Researcher: Which surface of the target, a MIP18 family-like domain-containing protein from Hippea, does this 85-residue minibinder cover?

Target: MITKDVILDKLKEIYEPCAPIIDIVRMGMIEDIEIEDNNVKVFLILTTPNCPAKFKMIKTVEGKLREMDGIGNVEVIVLDKKWSPDKLSEEDKRRLGFI

Starting binder: GLKWHYRETVLEIDDPDVKGLRVNEWEAVDENGNPRRLVIEILSLKSPDPGAFASRMFAVNDPRDPETLDAYREIARELLEEERQ

In silico complex, binder last:
């Protein structure tokens, strides 16, 4: 059965290029996941509004989810919502050099 | 959370392989009055791949060093040299 937790676990395999040791889930880039039957819609927030890899990131997320057994349609929607460093855990902030 | 202020700066890099440098900064002051800054530098590259870039994320907590745009250019040049290896 396709659940939010299963999808999030799959998405943890994807890393943000600028911080290659922190996956996109820990980066706070997954705003929401909607599942209807086996059709999945992922709402994504990019860390920067003018990211040159926006299209590549969308394709990477789509491809990763389309590998899943029983998955139906996959749609990735990039939101016009602002990312901020508060999305990072305290541990991840320390790994990046925050004091 | 802190009150993060975001800004984006576009800088020129004098290098034949570079299209441009975009600096994304989040800045805040913590509860103790200490400045906090996160930077994402995006170095867009001239390449047959139109989306080619190198990027680096780093925290900046030394108020004397990373405030100037020249400091960001120096960090970007380091990133470019790493990419070329």
């Amino acid at each position: 059965m396709i659940t939010k937790d299963v999808i999030l676990d799959k998405l943890k395999e994807i890393y943000e290029p600028c911080a290659p040791i922190i996956d996109i889930v820990r980066m706070g880039m997954i705003e929401d996941i909607e599942i209807e039957d086996n059709n999945v819609k992922v709402f994504l927030i990019l860390t920067t509004p003018n990211c040159p890899a926006k299209f590549k990131m969308i394709k990477t997320v789509e491809g990763k989810l389309r590998e899943m057994d029983g998955i139906g349609n996959v749609e990735v929607i990039v939101l016009d919502k602002k990312w901020s460093p508060d999305k990072l855990s305290e541990e991840d902030k320390r790994r990046l050099g925050f004091i | 959370g802190l009150k993060w202020h975001y800004r984006e700066t576009v800088l020129e890099i004098d290098d034949p392989d570079v299209k441009g440098l975009r600096v994304n900064e989040w800045e805040a002051v913590d509860e103790n009055g200490n400045p906090r800054r996160l930077v994402i530098e995006i170095l867009s590259l001239k390449s047959p791949d139109p989306g080619a870039f190198a990027s680096r994320m780093f925290a900046v907590n030394d108020p004397r060093d990373p405030e100037t745009l020249d400091a960001y250019r120096e960090i970007a040049r380091e990133l470019l040299e790493e990419e070329r290896q």

Modeller: Its four-stranded sheet covers the target's proline-rich loops around C18 and T48, the stretch from W83 to D86, and the tail ending at I99. These structures and outcomes are a model's predictions, and real binding may differ. Each mutant is compared with the parent, the best binder so far.

Researcher: What does F53Y+S55D do?

Modeller: On binder strand 4, F53 touches target P17, P52 and A53, and S55 meets target C18. The pair is predicted to be damaging. Y53 keeps only P52, while D55 stays against C18. Added polarity may suit this nonpolar patch poorly.

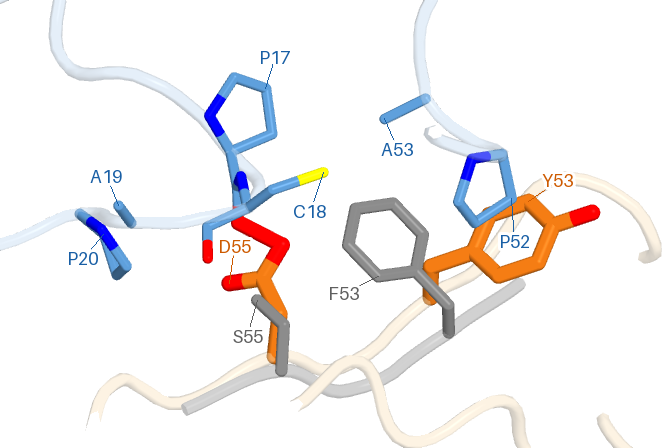
F53Y+S55D near target P17, C18, P52 and A53, with old side chains gray, new ones orange and target residues blue. In every panel, a dashed line is a polar contact in that particular model; only those that persist from model to model count as bonds in the text.

Researcher: And R22Q+R37M?

Modeller: Binder R22 rests against target N50, and R37 grazes target F98. This is predicted to be severely damaging. No reliable complex emerges, and either substitution could be responsible.

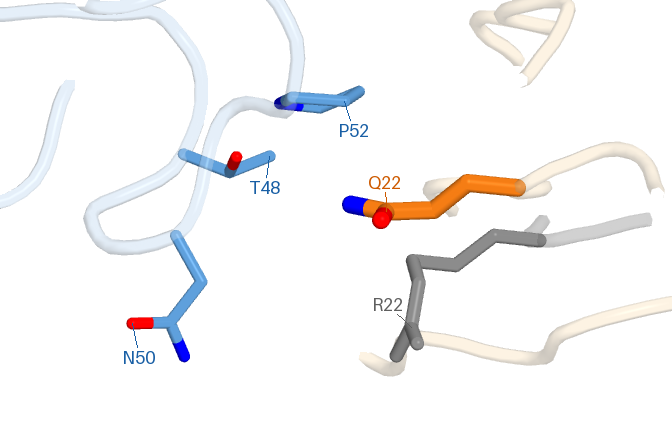
R22Q beside target T48, N50 and P52.

Researcher: What about N61S+R77L?

Modeller: Binder N61 hydrogen-bonds to the target's G97 backbone and touches its I99; R77, on the binder's helix, has no stable contact. The prediction is strongly damaging. S61 lets go, the binder shifts, and hydrogen bonds to target W83 and D86 disappear, perhaps because an anchor on the tail is lost.

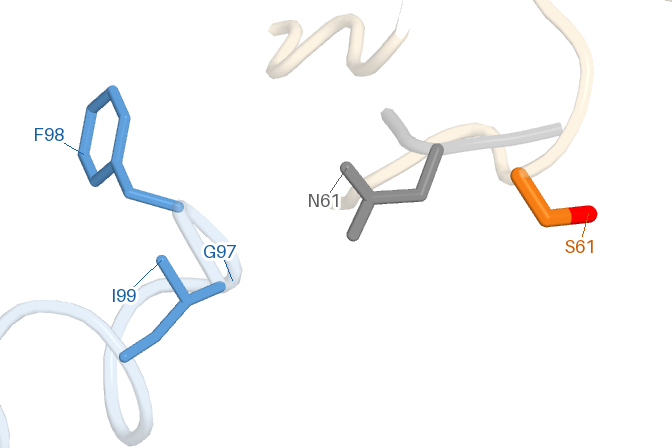
N61S with target G97, F98 and I99.

Researcher: How does R36Q fare?

Modeller: R36, on binder strand 3, hydrogen-bonds to the backbone of target I99. Glutamine is predicted to be very damaging, leaving the binder's placement uncertain. Arginine's reach or positive charge probably matters near the target's C-terminus.

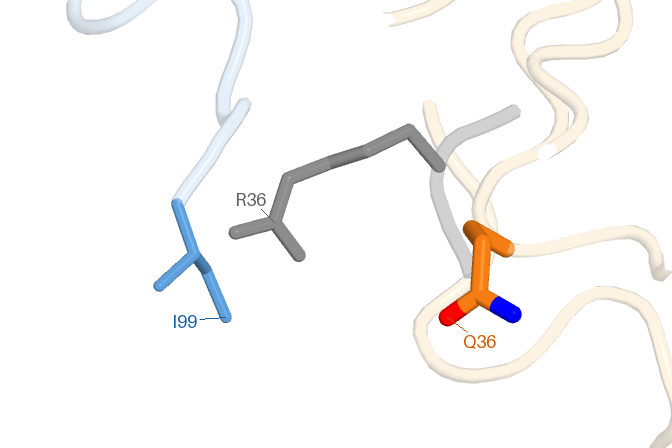
R36Q overlaid on the parent's pose, near target I99.

Researcher: What happens with A59M?

Modeller: A59, on binder strand 4, makes a backbone hydrogen bond with target L96 and touches the target's G97 and F98. Methionine is predicted to be advantageous, and this mutant becomes the parent. M59 lies against target K93 and F98, and its backbone now pairs with target G97 and I99. Binder F58 and I75 also reach I99, although R36 loses its bond there. The longer side chain seems to settle the tail along the sheet's edge.

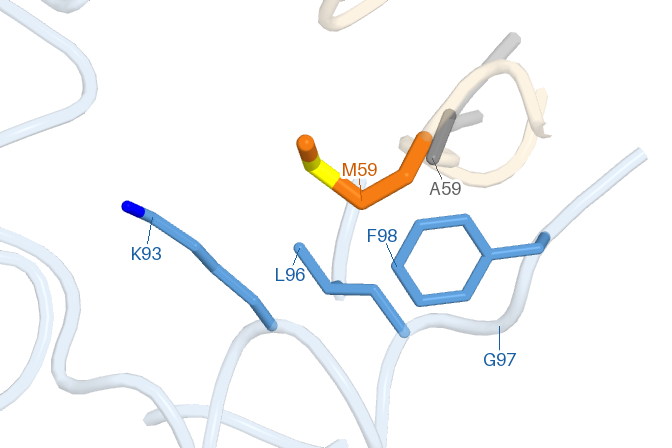
A59M among target K93, L96, G97 and F98.

Researcher: And next door, M57R+F58S?

Modeller: Binder M57 pairs backbones with target C18 and nestles among the target's C18, A19, M27 and L96; F58 touches target I99. Replacing both is predicted to be severely damaging. No dependable pose remains, plausibly because a charge enters a hydrophobic patch just as an aromatic contact goes.

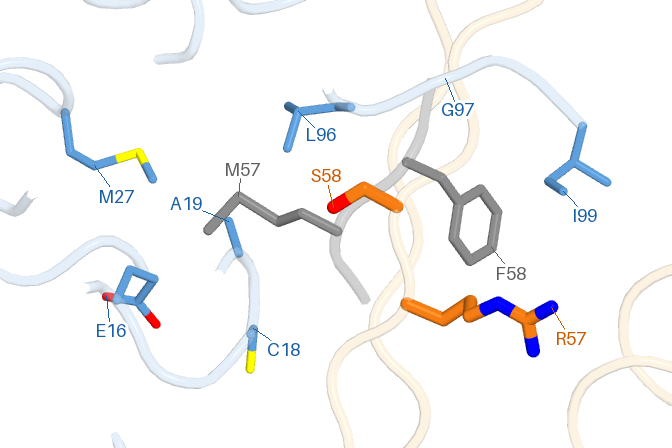
M57R+F58S overlaid on the parent's pose, with target C18, A19, M27, L96 and I99.

Researcher: What of K3E+N61D?

Modeller: Both sit in binder loops: K3 has no lasting contact, and N61 now touches target F98. The pair is predicted to be tolerated, with no net change, so the parent stays. Neither acid engages the target, and binder M59 loses its backbone bonds to the tail, suggesting that those bonds are dispensable.

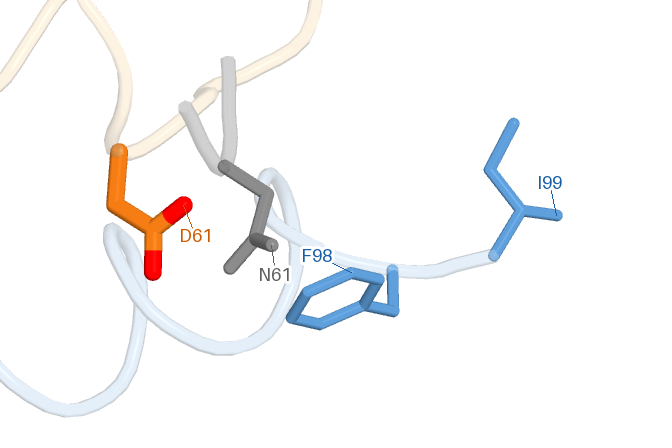
N61D beside target F98 and I99.

Researcher: How about Y6W+R56E?

Modeller: Y6, on binder strand 1, leans on target P49, while R56 skims target C18. Together the substitutions are predicted to be damaging. Both contacts persist, and the hold on the tail loosens. The previous mutant tolerates the same loosening, so the contacts don't explain this outcome.

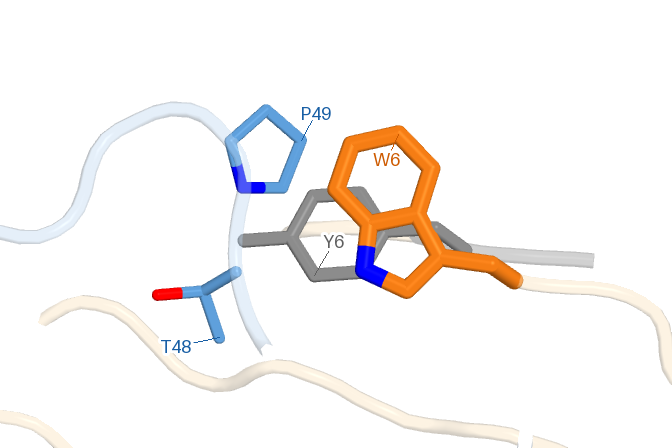
Y6W near target T48 and P49.

Researcher: What does N61F give?

Modeller: Binder N61 sits against target F98. Phenylalanine there is predicted to be highly damaging. The binder cannot be placed reliably; perhaps the loop has no room for a ring.

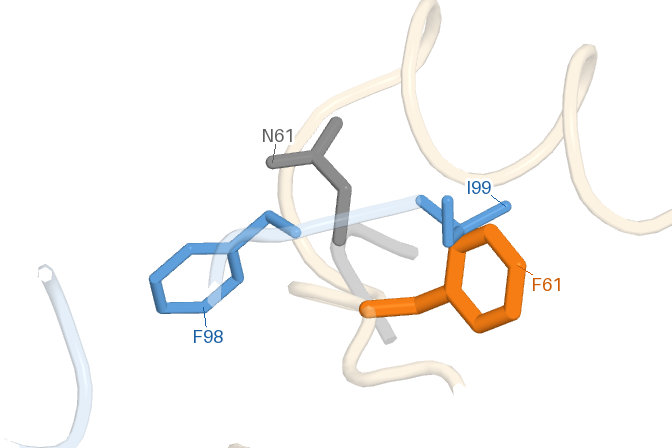
N61F overlaid on the parent's pose, beside target F98 and I99.

Researcher: And M59H?

Modeller: Binder M59 touches target K93 and F98 and bonds to the tail's backbone. The prediction for histidine is strongly damaging. It keeps only F98, and binder F58, N61 and I75 lose their tail contacts. A rigid, polar ring apparently cannot replace a flexible, nonpolar chain.

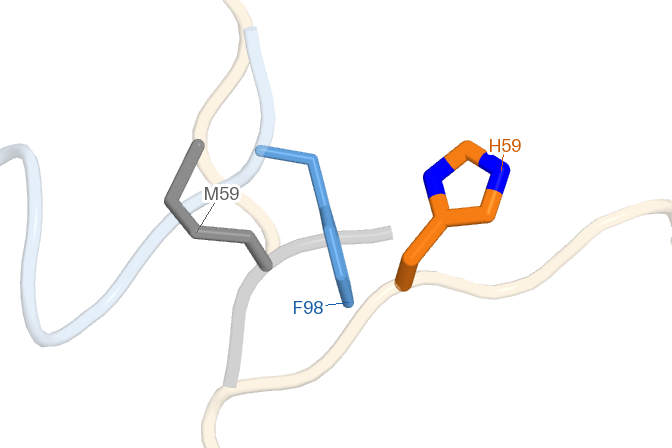
M59H near target F98, with the parent overlaid on the mutant's pose.

Researcher: What about W4V+M59D?

Modeller: Binder W4 covers target P85 and D86 and hydrogen-bonds to the latter, while M59 holds the tail. This mutant is predicted to be severely damaging and has no trustworthy pose. Shrinking one hydrophobic residue and charging another could both contribute.

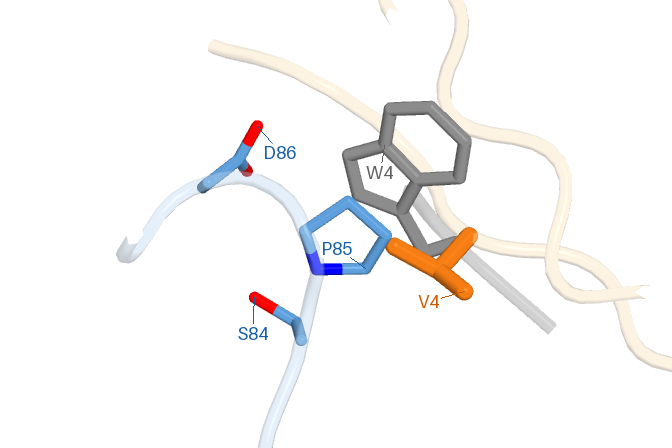
W4V overlaid on the parent's pose, with target S84, P85 and D86.

Researcher: How does V60T compare?

Modeller: V60, in a binder loop, only brushes target F98 and I99. Threonine is predicted to be tolerated, about level with the parent, and is not kept. T60 makes no stable contact, and binder M59 switches its backbone pairing to target L96. A similarly shaped side chain probably matters little at this fringe.

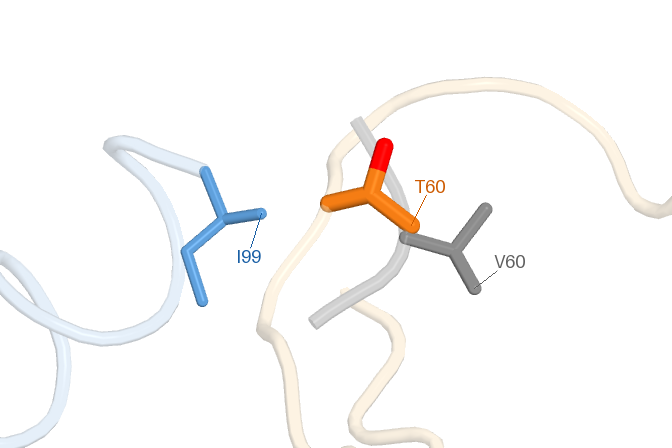
V60T near target I99.

Researcher: And W4L+R56F?

Modeller: Binder W4 lies over target P85 and D86, and R56 scarcely reaches target C18. The combination is predicted to be very damaging, with no convincing complex. Both mutants lacking W4 fare badly, hinting that the indole matters, but each carries a second substitution.

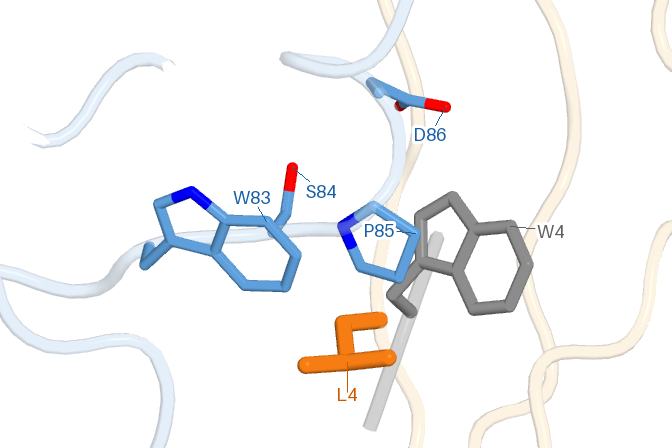
W4L overlaid on the parent's pose, with target S84, P85 and D86.

Researcher: What happens with Y6T+M59Y?

Modeller: Binder Y6 contacts target P49, and M59 contacts target K93 and F98. A severely damaging effect is predicted, and the pose becomes uncertain. Threonine may be too short for the proline, or tyrosine too bulky for the tail.

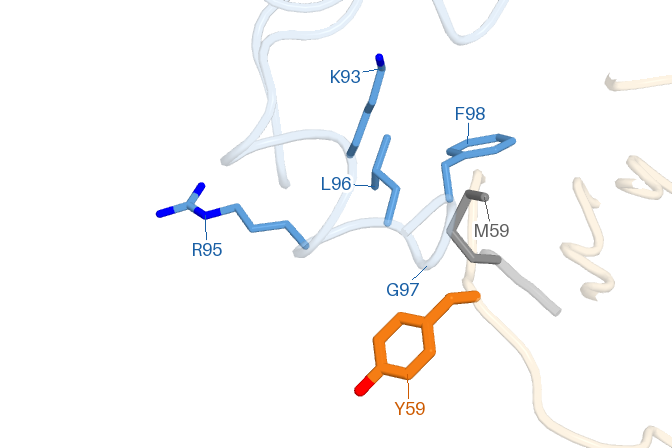
M59Y among target K93, R95, L96, G97 and F98.

Researcher: What of A71G?

Modeller: A71, in the binder's helix, lightly touches target I99. Glycine is predicted to be damaging. That touch goes, along with binder F58's contact and M59's backbone bonds to the tail. Glycine may destabilize the helix beside I99.

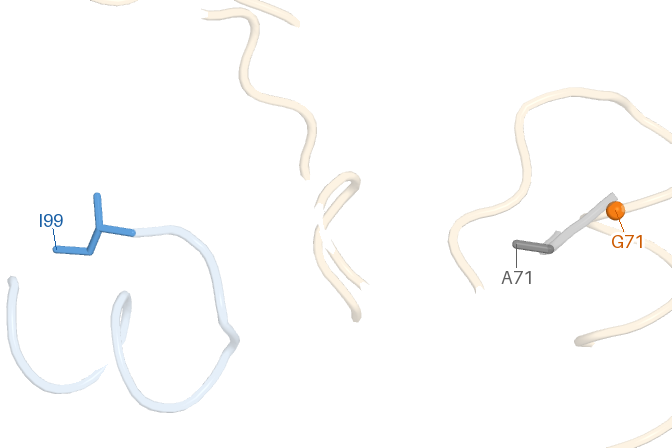
A71G near target I99.

Researcher: And L2K+E41L?

Modeller: The backbone of binder L2 hydrogen-bonds to target D86; E41, on binder strand 3, has no stable target contact. The pair is predicted to be advantageous and becomes the parent. K2 only grazes D86, L41 stays off the target, and binder Y72 gains contact with target I99. Lysine may complement the nearby acid, or leucine may stabilize the fold, but neither can be credited alone.

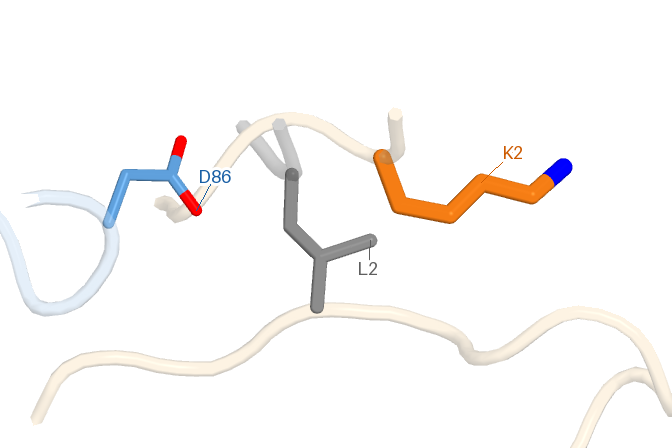
L2K beside target D86.

Researcher: What does I40R do?

Modeller: I40, on binder strand 3, sits against target C18 and T48. Arginine is predicted to be damaging. It forms a salt bridge with target E16 and hydrogen bonds to target T47 and T48, but binder Y6, N24 and W26 each lose an existing contact with that loop. The new bonds probably don't repay the cost of accommodating a long, charged side chain.

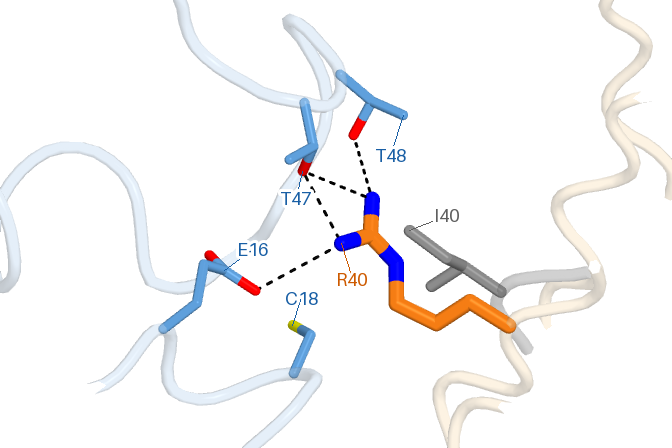
I40R among target E16, C18, T47 and T48.

Researcher: How about N61T?

Modeller: Binder N61 still touches target F98. Threonine is predicted to be tolerated, an essentially neutral change that is not carried forward. T61 hydrogen-bonds to the backbone of target I99, and binder S55 to that of target C18. A small polar residue seems to fit, though extra bonds need not improve a design.

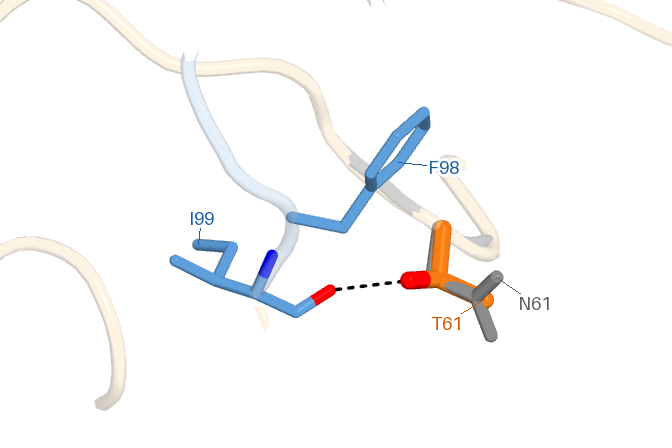
N61T with target F98 and I99.

Researcher: And Y6D?

Modeller: The ring of binder Y6 rests on target P49. Aspartate is predicted to be strongly damaging. D6 trades that contact for a salt bridge with target K82, and binder W4 loses its packing against target D86. An exposed ion pair is probably a poor replacement for a ring against proline.

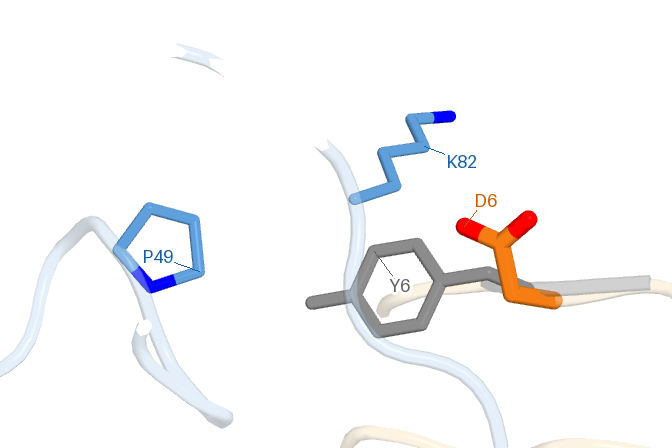
Y6D with target P49 and K82.

Researcher: Which design is best overall?

Modeller: The one carrying L2K+E41L+A59M, a combination predicted to be strongly advantageous over the start, with a confidently modelled interface.

Final binder: GKKWHYRETVLEIDDPDVKGLRVNEWEAVDENGNPRRLVILILSLKSPDPGAFASRMFMVNDPRDPETLDAYREIARELLEEERQ

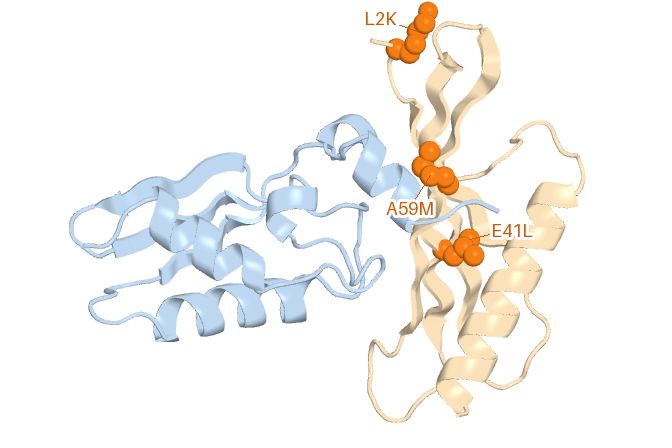
The final complex, with the target pale blue, the binder pale orange and the L2K+E41L+A59M side chains as orange spheres.

Researcher: So what does this target want from a binder?

Modeller: The predictions favor a largely hydrophobic sheet whose edge receives the target's tail. On the binder, single substitutions support flexible methionine at 59 against target K93 and F98, tyrosine at 6 against target P49, and isoleucine at 40 against target C18 and T48. They also support arginine at 36, which in the final model forms a salt bridge with target E90, despite lying near target K93. Binder position 61 accepts asparagine, threonine or aspartate, while serine fares badly alongside R77L.

Evidence from pairs is less certain, but favors keeping binder W4 over target P85 and D86, F53 over target P52, and M57 in the patch around target C18, along with the binder's K2 and L41 together.

The predictions disfavor histidine at binder position 59, a bulky ring at 61 and glycine at 71. They also disfavor exchanging the nonpolar contacts at 6 and 40 for charges, even when a new salt bridge forms.